# Tuning an antibody Fv against sporulation protein YabP

The target is sporulation protein YabP from Clostridia (residues unprefixed): MPAKEPEPKKIVKDVPHTVVMQNRERMTITGVNDVESFNEEIISVSTSVGYVIVKGTGLHINKLSLDDGELMVEGYIDGLNYTDKIDSHGKTSGFLGKMFK

The starting Fv (heavy chain H:, light chain L:, each numbered sequentially): VH: QVQLVQSGSELKKPGASVKVSCKASGYISEYTTINWVRQAPGQGLEWMGWIYVDTGKPTYAQGFTGRFVFSLDTSVSTAYLQISSLKAEDTAVYYCARRELFNPETGKPSMGMDVWGQGTTVTVSS VL: DIQMTQSPSTLSASVGDRVTITCRASQSVLTFLAWYQQKPGKAPKLLIYKAKRLQSGVPSRFSGSGSGTEFTLTISSLQPDDFATYYCQQFSSSPLTFGQGTKLEIK

Predicted complex (target, then binder):
């Protein structure tokens, strides 16, 4: 019987959030609640401290353990950004809002 | 809120070219791909590839690496699919669809391909 | 490439029936799978994303389940509006392949 609420997430134990990068080719992220979406250039991750966006080239998920709250990404990594607050920038947002409004 | 409006149906002869437009209205973030999907008459859906809104970099499925070109014109908020050297087997409905890898307005995860154009029928016949 | 195989290809059912459609992947796609509904002459409509999450505006009689290689779309009580073709699509790796479709017809 499916639950009425949004799909229940496994409770990730209070694992500290860390990010370890090796040679810009491998990134290990802990405190991971889920990988929300990805392709070869962007990985969107829900963590204990918010959403994290990893950008790069040729990205792929080498390991994902939701029981341990651990994600390992490989590829050529350009960086990551945290998004604590969603800002609807339709008027004054960065350059992409202007490209498509 | 976001809409994708495609150009009208095309009737072409073999060997010609066609350029299908897909105009976006509403907010399109840097985390967005515009995907192209083909559906031949009576057939299923076939993913052709995407173009990444941020960089304009296309990615093509293996069968679409030759005569098919994705492009963007940001000044008119429009993605394009160009098919050259048209063949009868290119007869299909072509859809554009957006996929957000992250939605900065809501913070919610990807919604798959949640907004689709109405489709453009391309008919190639002698 | 990850091949997505839907079963059955065609399904006949009556209003009020509970219907289950299966999608199998040739290798694990984790939870990165979507379900679409398509009516003749119309664009596909997203129903379910990330295997189990119901898209906004989609009736609660639709539900998704599964992970890895086997996924199920369930319609708990068919309505007249549900007779359509249904597609799964994986988002784990490019190319982002669709299943071949399941046509749901009136019995």
């Amino acid at each position: 019987m499916p639950a009425k609420e949004p799909e229940p997430k496994k409770i990730v134990k209070d694992v500290p959030h860390t990010v370890v990068m090796q040679n810009r080719e491998r990134m290990t992220i802990t405190g991971v609640n889920d990988v929300e979406s990805f392709n070869e250039e962007i990985i969107s991750v829900s963590t204990s401290v918010g959403y994290v966006i990893v950008k790069g080239t040729g990205l792929h998920i080498n390991k994902l353990s939701l029981d341990d709250g651990e994600l390992m990404v490989e590829g050529y990594i350009d960086g990551l950004n945290y998004t604590d607050k969603i800002d609807s920038h339709g008027k004054t947002s960065g350059f992409l809002g202007k490209m498509f409004k | 809120q976001v809409q994708l409006v495609q150009s009208g149906s095309e009737l072409k002869k073999p060997g010609a070219s066609v350029k299908v437009s897909c105009k976006a209205s509403g907010y399109i973030s840097e985390y967005t791909t515009i995907n192209w999907v083909r559906q031949a008459p009576g057939q299923g859906l076939e993913w052709m590839g995407w173009i990444y809104v941020d960089t304009g970099k296309p990615t093509y499925a293996q069968g679409f690496t030759g005569r098919f070109v994705f492009s963007l014109d940001t000044s008119v908020s429009t993605a394009y699919l160009q098919i050259s050297s048209l063949k009868a087997e290119d007869t299909a409905v072509y859809y554009c669809a957006r996929r957000e890898l992250f939605n900065p307005e809501t913070g919610k995860p990807s919604m798959g391909m949640d907004v689709w154009g109405q489709g453009t029928t391309v008919t190639v016949s002698s | 490439d990850i091949q997505m195989t839907q079963s059955p290809s065609t399904l006949s059912a009556s209003v009020g029936d509970r219907v289950t459609i299966t999608c199998r992947a040739s290798q694990s796609v984790l939870t990165f799978l979507a379900w679409y509904q398509q009516k003749p002459g119309k664009a596909p409509k997203l129903l379910i994303y990330k295997a189990k999450r119901l898209q906004s505006g989609v009736p609660s009689r639709f539900s998704g389940s599964g992970s890895g290689t086997e996924f199920t779309l369930t319609i708990s009580s068919l309505q007249p509006d549900d007779f359509a073709t249904y597609y799964c699509q994986q988002f784990s790796s490019s190319p982002l392949t669709f299943g071949q479709g399941t046509k749901l017809e009136i019995k």

Every structure and binding effect here is a computer model's judgment of the interface, not a measurement.

## H:P104V

What happens when valine replaces a proline in CDR-H3? The design scores below the starting Fv, which remains the baseline. H:P104 only grazes I86, yet the variant has no reliable predicted pose. So faint a contact does not explain the loss.

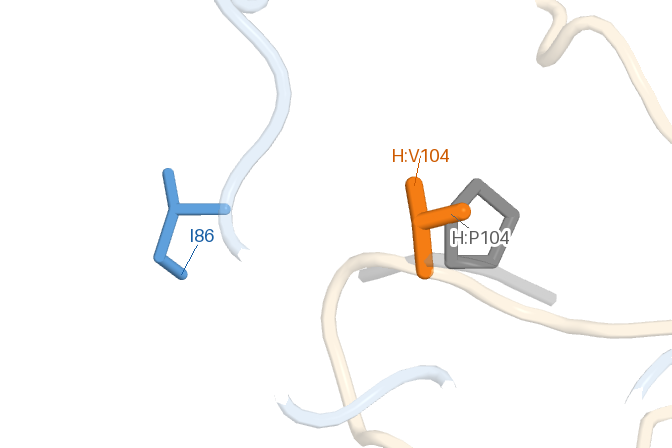
H:P104V beside I86, with the old side chain gray, the new one orange and target residues blue. Here and below, any dashes link polar atoms that lie close in one sampled model; a bond that most other predictions lack is treated as absent in the text.

## H:T106I, H:S110Q and L:K50Y

How do H:T106I and H:S110Q in CDR-H3 fare with L:K50Y in CDR-L2? They bring a large predicted loss. H:T106 has no lasting contact and H:S110 brushes S37, but L:K50 forms a salt bridge with D34, hydrogen-bonds to the V35 backbone and rests against E36. The variant cannot be placed confidently. Losing the lysine's charge is a plausible cause, though it is not isolated here.

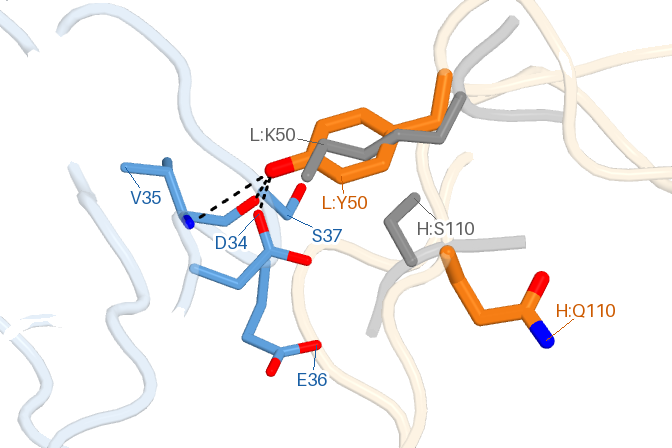
L:K50Y and H:S110Q with target residues D34, V35, E36 and S37.

## H:L101V

What does a shorter side chain do at H:L101 in CDR-H3? Valine makes a poorer predicted binder. The leucine nestles against F38, N39 and I42, and without it the pose becomes uncertain. Valine may be too short to fill that patch.

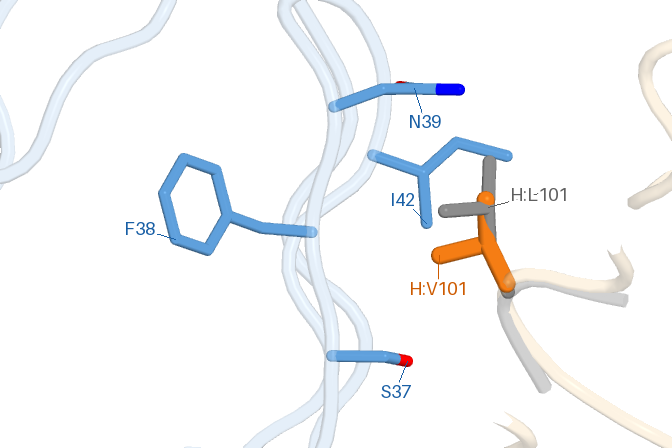
H:L101V with target residues F38, N39 and I42.

## H:G26L, H:S110G and L:R53Y

What comes of combining H:G26L in CDR-H1, H:S110G in CDR-H3 and L:R53Y in CDR-L2? The predicted effect is negative, and no dependable pose emerges. The two heavy-chain positions start with little or no contact, whereas L:R53 forms salt bridges with D34 and E36. Tyrosine cannot supply that charge, although removing one glycine and adding another could also disturb the loops.

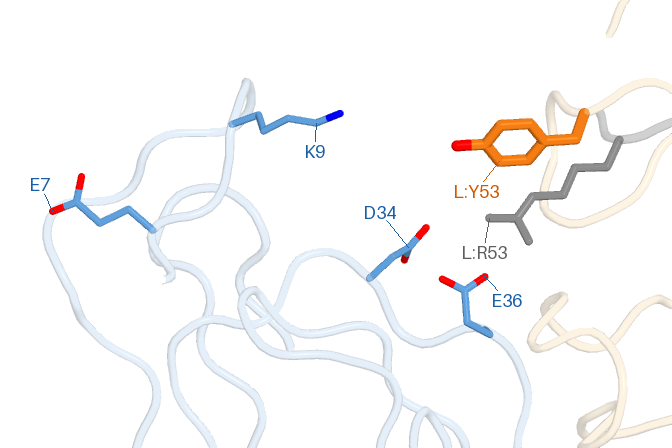
L:R53Y with target residues E7, K9, D34 and E36.

## H:Y52M, H:P104V and L:L30R

And if H:P104V comes with H:Y52M in CDR-H2 and L:L30R in CDR-L1? This design scores above the start and becomes the baseline. L:R30 packs against L64, which the leucine only skimmed. H:M52 keeps the tyrosine's contact with E41 but not I42, and H:V104 still just grazes I86. Since H:P104V alone is a loss, the gain probably involves one or both of its companions.

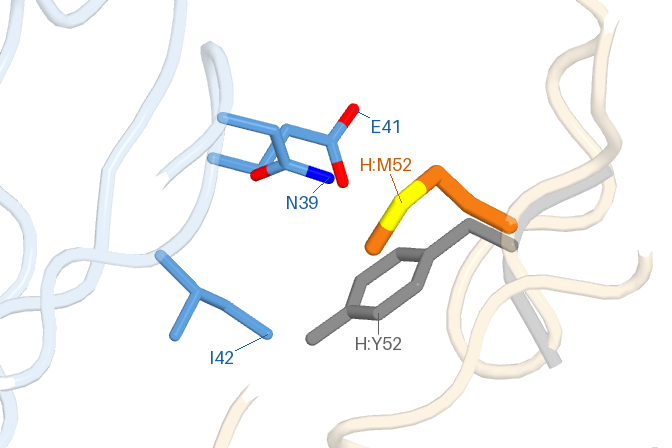
H:Y52M with target residues N39, E41 and I42.

## H:M111A

What follows from trimming H:M111 in CDR-H3 to alanine? It is a predicted gain, and the replacement is kept. Methionine lies against E36 and S37, which alanine hardly reaches. Elsewhere, H:K108 gains a salt bridge with E36 and L:S94 a hydrogen bond to E40, while H:Y31 and H:M52 lose some packing. Removing bulk may let those polar pairs form.

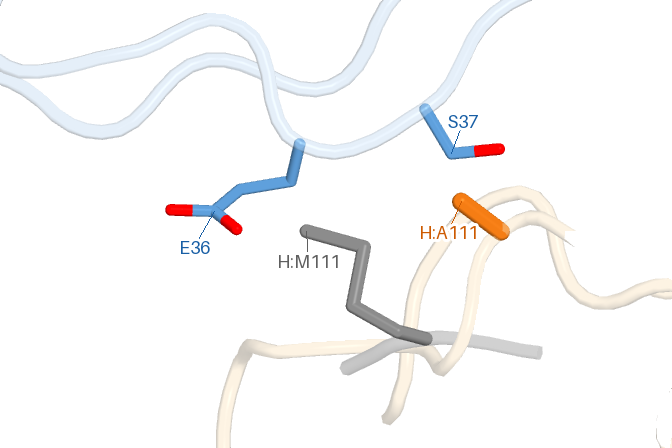
H:M111A with target residues E36 and S37.

## H:L101N

How does polar asparagine do at H:L101? It scores far below the baseline. H:N101 hydrogen-bonds to S37 and still meets I42, but gives up the packing against F38 and N39 and the backbone hydrogen bond to S44. The H:R99 bond to S37 and the H:K108 bridge to E36 also disappear. Despite new contacts elsewhere, this patch appears to need a nonpolar side chain.

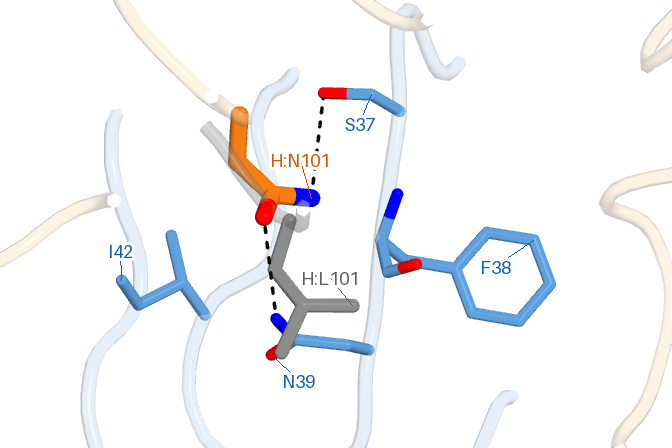
H:L101N with target residues S37, F38, N39 and I42.

## L:K50N

What if L:K50 alone changes, to asparagine? The result is a much poorer predicted binder with no trustworthy pose. Lysine reaches both the D34 carboxylate and the V35 backbone, so a shorter, neutral side chain probably lacks both the length and the charge for this site.

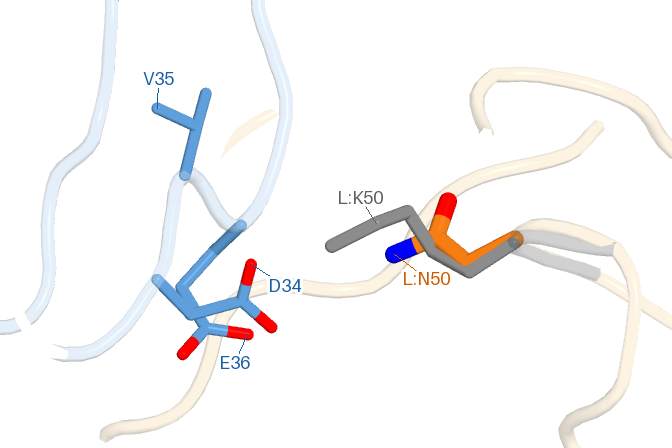
L:K50N laid onto the earlier design's pose, with target residues D34, V35 and E36.

## H:M52Y, H:R99Q and H:V104P

Where do two reversions, H:M52Y and H:V104P, lead alongside H:R99Q in CDR-H3? To a large predicted loss, with the pose unresolved. In the baseline, H:M52 touches I42, H:V104 has no regular partner, and H:R99 hydrogen-bonds to S37 and the F38 backbone. Losing the arginine may matter most, but its effect cannot be separated from the reversions.

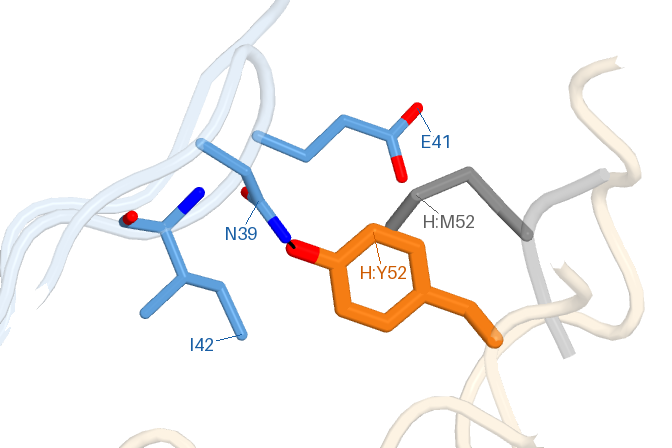
H:M52Y with target residues N39, E41 and I42.

## L:F32L

What does leucine do in place of L:F32 in CDR-L1? The predicted effect is strongly negative. Phenylalanine spans V35, F38 and L64, while leucine reaches only F38. Some heavy-chain contacts appear, but the links from H:K108 to E36 and L:S94 to E40 vanish. Hydrophobicity alone seems insufficient without the ring's breadth.

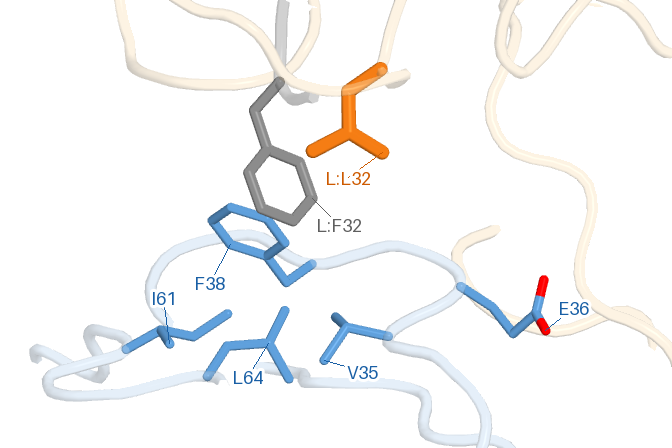
L:F32L with target residues V35, F38, I61 and L64.

## L:S92E

How does glutamate fare at L:S92 in CDR-L3? It gives a better predicted binder, which becomes the baseline. Serine lightly touches F38, and glutamate lightly touches both F38 and I61. It forms no salt bridge, and these contacts leave the gain unexplained.

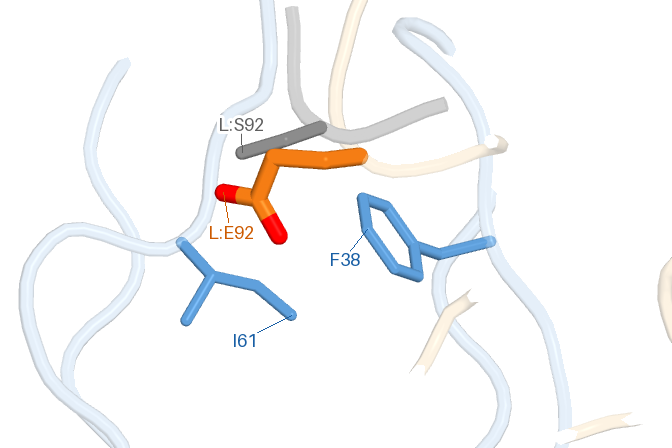
L:S92E with target residues F38 and I61.

## H:Y27F, H:G107L and H:K108D

What about H:Y27F in CDR-H1 with H:G107L and H:K108D in CDR-H3? The design scores far below the baseline and adopts a different pose. H:F27 loses the tyrosine's faint contacts with T92, F95 and K98. H:L107 packs against Y51 and K85, and both it and H:D108 hydrogen-bond to S37, but the lysine's bridge to E36 is gone. Charge reversal beside an acidic patch could be responsible, as could replacing the flexible glycine.

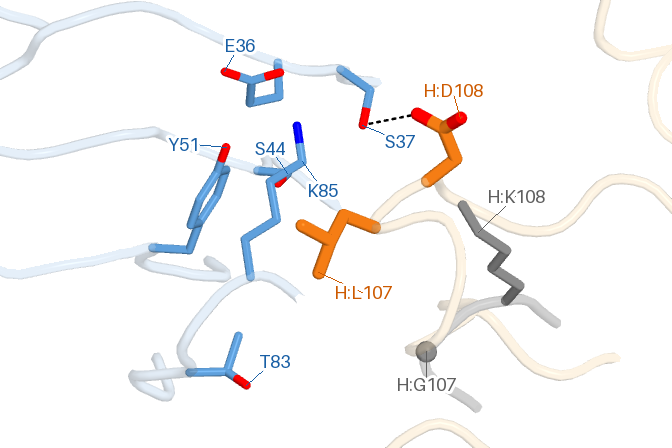
H:G107L and H:K108D with target residues E36, S37, Y51 and K85, the old binder laid onto the new pose.

## H:R99H, H:E100L and L:E92F

How do H:R99H and H:E100L in CDR-H3 combine with L:E92F? They produce a large predicted loss. Histidine makes neither of the arginine's hydrogen bonds, and H:L100 loses the glutamate's backbone bond to S37. L:F92 does settle against F38, but the added packing apparently cannot offset a disrupted polar network. No single replacement can be blamed.

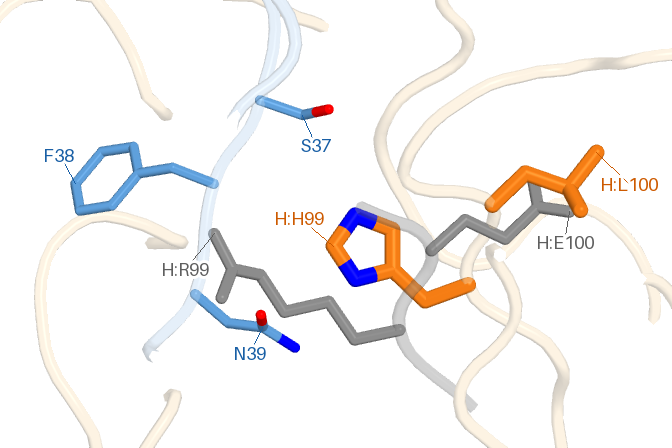
H:R99H and H:E100L with target residues S37, F38 and N39.

## L:F32H

What does a different ring, histidine, do at L:F32? It makes a far poorer predicted binder. In this baseline phenylalanine covers V35, F38, I61 and L64, and histidine retains only F38. H:F102 also slips away from S44 and Y51. A smaller, more polar ring seems ill suited to this hydrophobic surface.

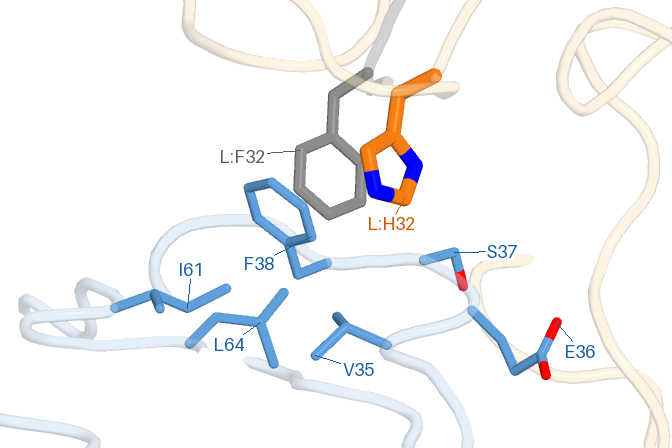
L:F32H with target residues V35, F38, I61 and L64.

## H:S29F, H:T55Y and H:T59E

What results from H:S29F in CDR-H1 plus H:T55Y and H:T59E in CDR-H2? The predicted effect is strongly negative, and the pose shifts. H:F29 finds no stable partner, H:Y55 leans on E41, and H:E59 sits near the similarly charged E40. The H:K57 bridge to E41 and the L:R30 packing against L64 are lost. Repulsion and crowding may both contribute.

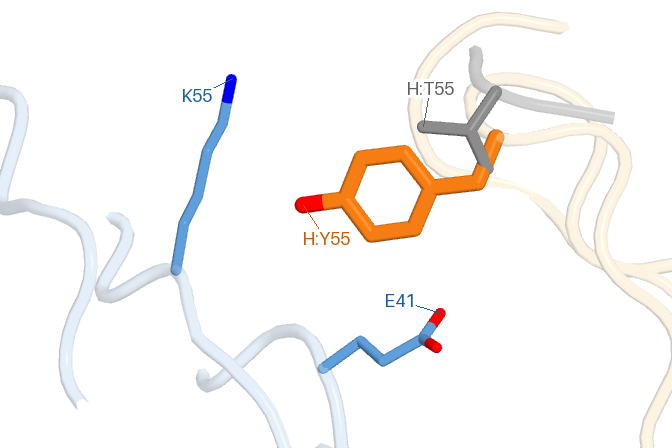
H:T55Y with target residues E41 and K55.

## H:L101M

How does methionine compare with leucine at H:L101? It scores below the baseline. Methionine preserves the packing against F38, N39 and I42 and the backbone bond to S44, so the contacts do not account for the drop. Leucine's branched, less flexible shape may simply fit better.

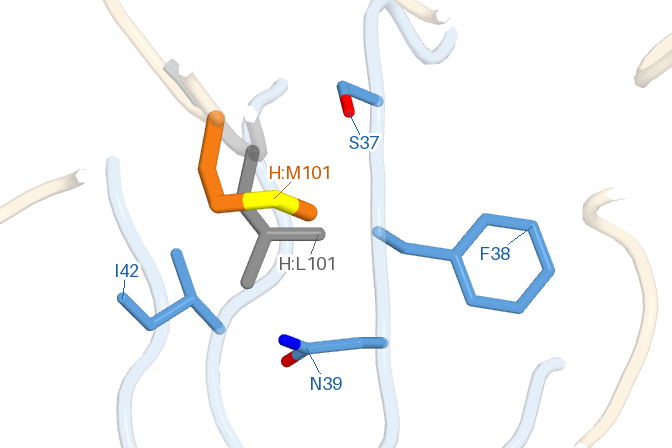
H:L101M with target residues F38, N39 and I42.

## H:Y27M, H:Y31R and L:F32R

What happens when three aromatics change, through H:Y27M and H:Y31R in CDR-H1 and L:F32R? The predicted loss is large, and the variant's placement is uncertain. H:Y27 has only glancing contacts, but H:Y31 rests on I53 and L:F32 covers its hydrophobic patch. Charged arginines probably suit these nonpolar surfaces poorly, though their separate effects are unknown.

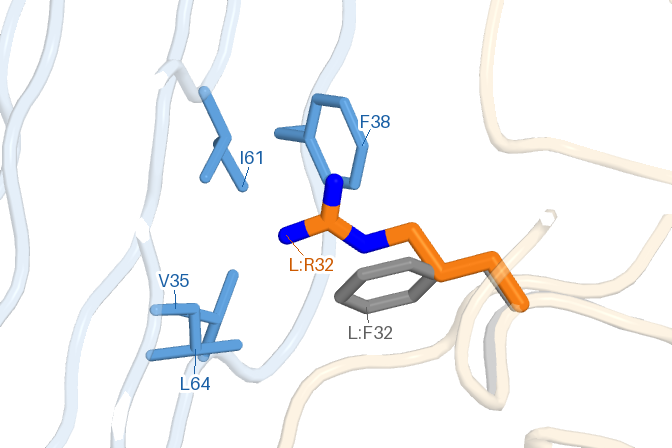
L:F32R laid onto the earlier design's pose, with target residues V35, F38, I61 and L64.

## The resulting design

The best design carries H:Y52M, H:P104V, H:M111A, L:L30R and L:S92E. It scores far above the start, and its interface is confidently predicted.

Its sequence is: VH: QVQLVQSGSELKKPGASVKVSCKASGYISEYTTINWVRQAPGQGLEWMGWIMVDTGKPTYAQGFTGRFVFSLDTSVSTAYLQISSLKAEDTAVYYCARRELFNVETGKPSAGMDVWGQGTTVTVSS VL: DIQMTQSPSTLSASVGDRVTITCRASQSVRTFLAWYQQKPGKAPKLLIYKAKRLQSGVPSRFSGSGSGTEFTLTISSLQPDDFATYYCQQFESSPLTFGQGTKLEIK

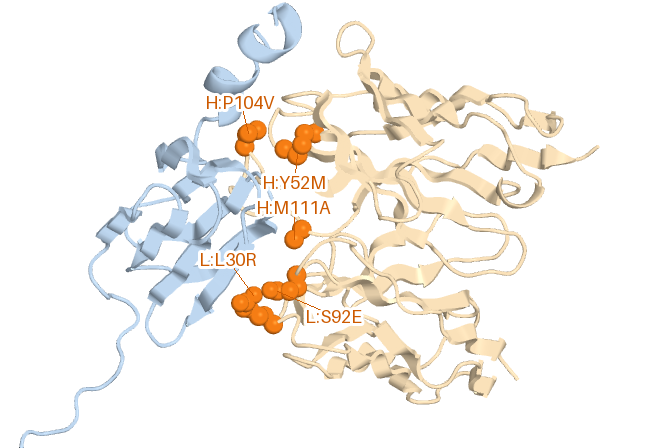
The whole final complex, with YabP pale blue, the Fv pale orange and side chains that differ from the start as orange spheres.

## What YabP wants from a binder

The predictions favor long, positively charged side chains facing the target's acidic residues. L:K50, L:R53 and H:K108 pair with the D34 and E36 patch, and H:K57 pairs with E41. The evidence is clearest for L:K50, the only one replaced alone. H:E30 supplies the opposite pairing with K55, while H:R99, the H:E100 backbone and L:S94 provide hydrogen bonds along the stretch from S37 to E40.

They also favor closely fitted hydrophobic residues. Leucine at H:101 outscores valine, asparagine and methionine against F38, N39 and I42. Phenylalanine at L:32 outscores leucine and histidine across V35, F38, I61 and L64. H:F102, H:Y31, H:W50, H:M52 and L:R30 extend the modelled packing, and small alanine is preferred to methionine at H:111.

The predictions argue against neutralizing or reversing the basic residues, and against making H:L101 or L:F32 smaller or more polar. More tentatively, they discourage replacing H:R99 or putting an acidic side chain beside E40.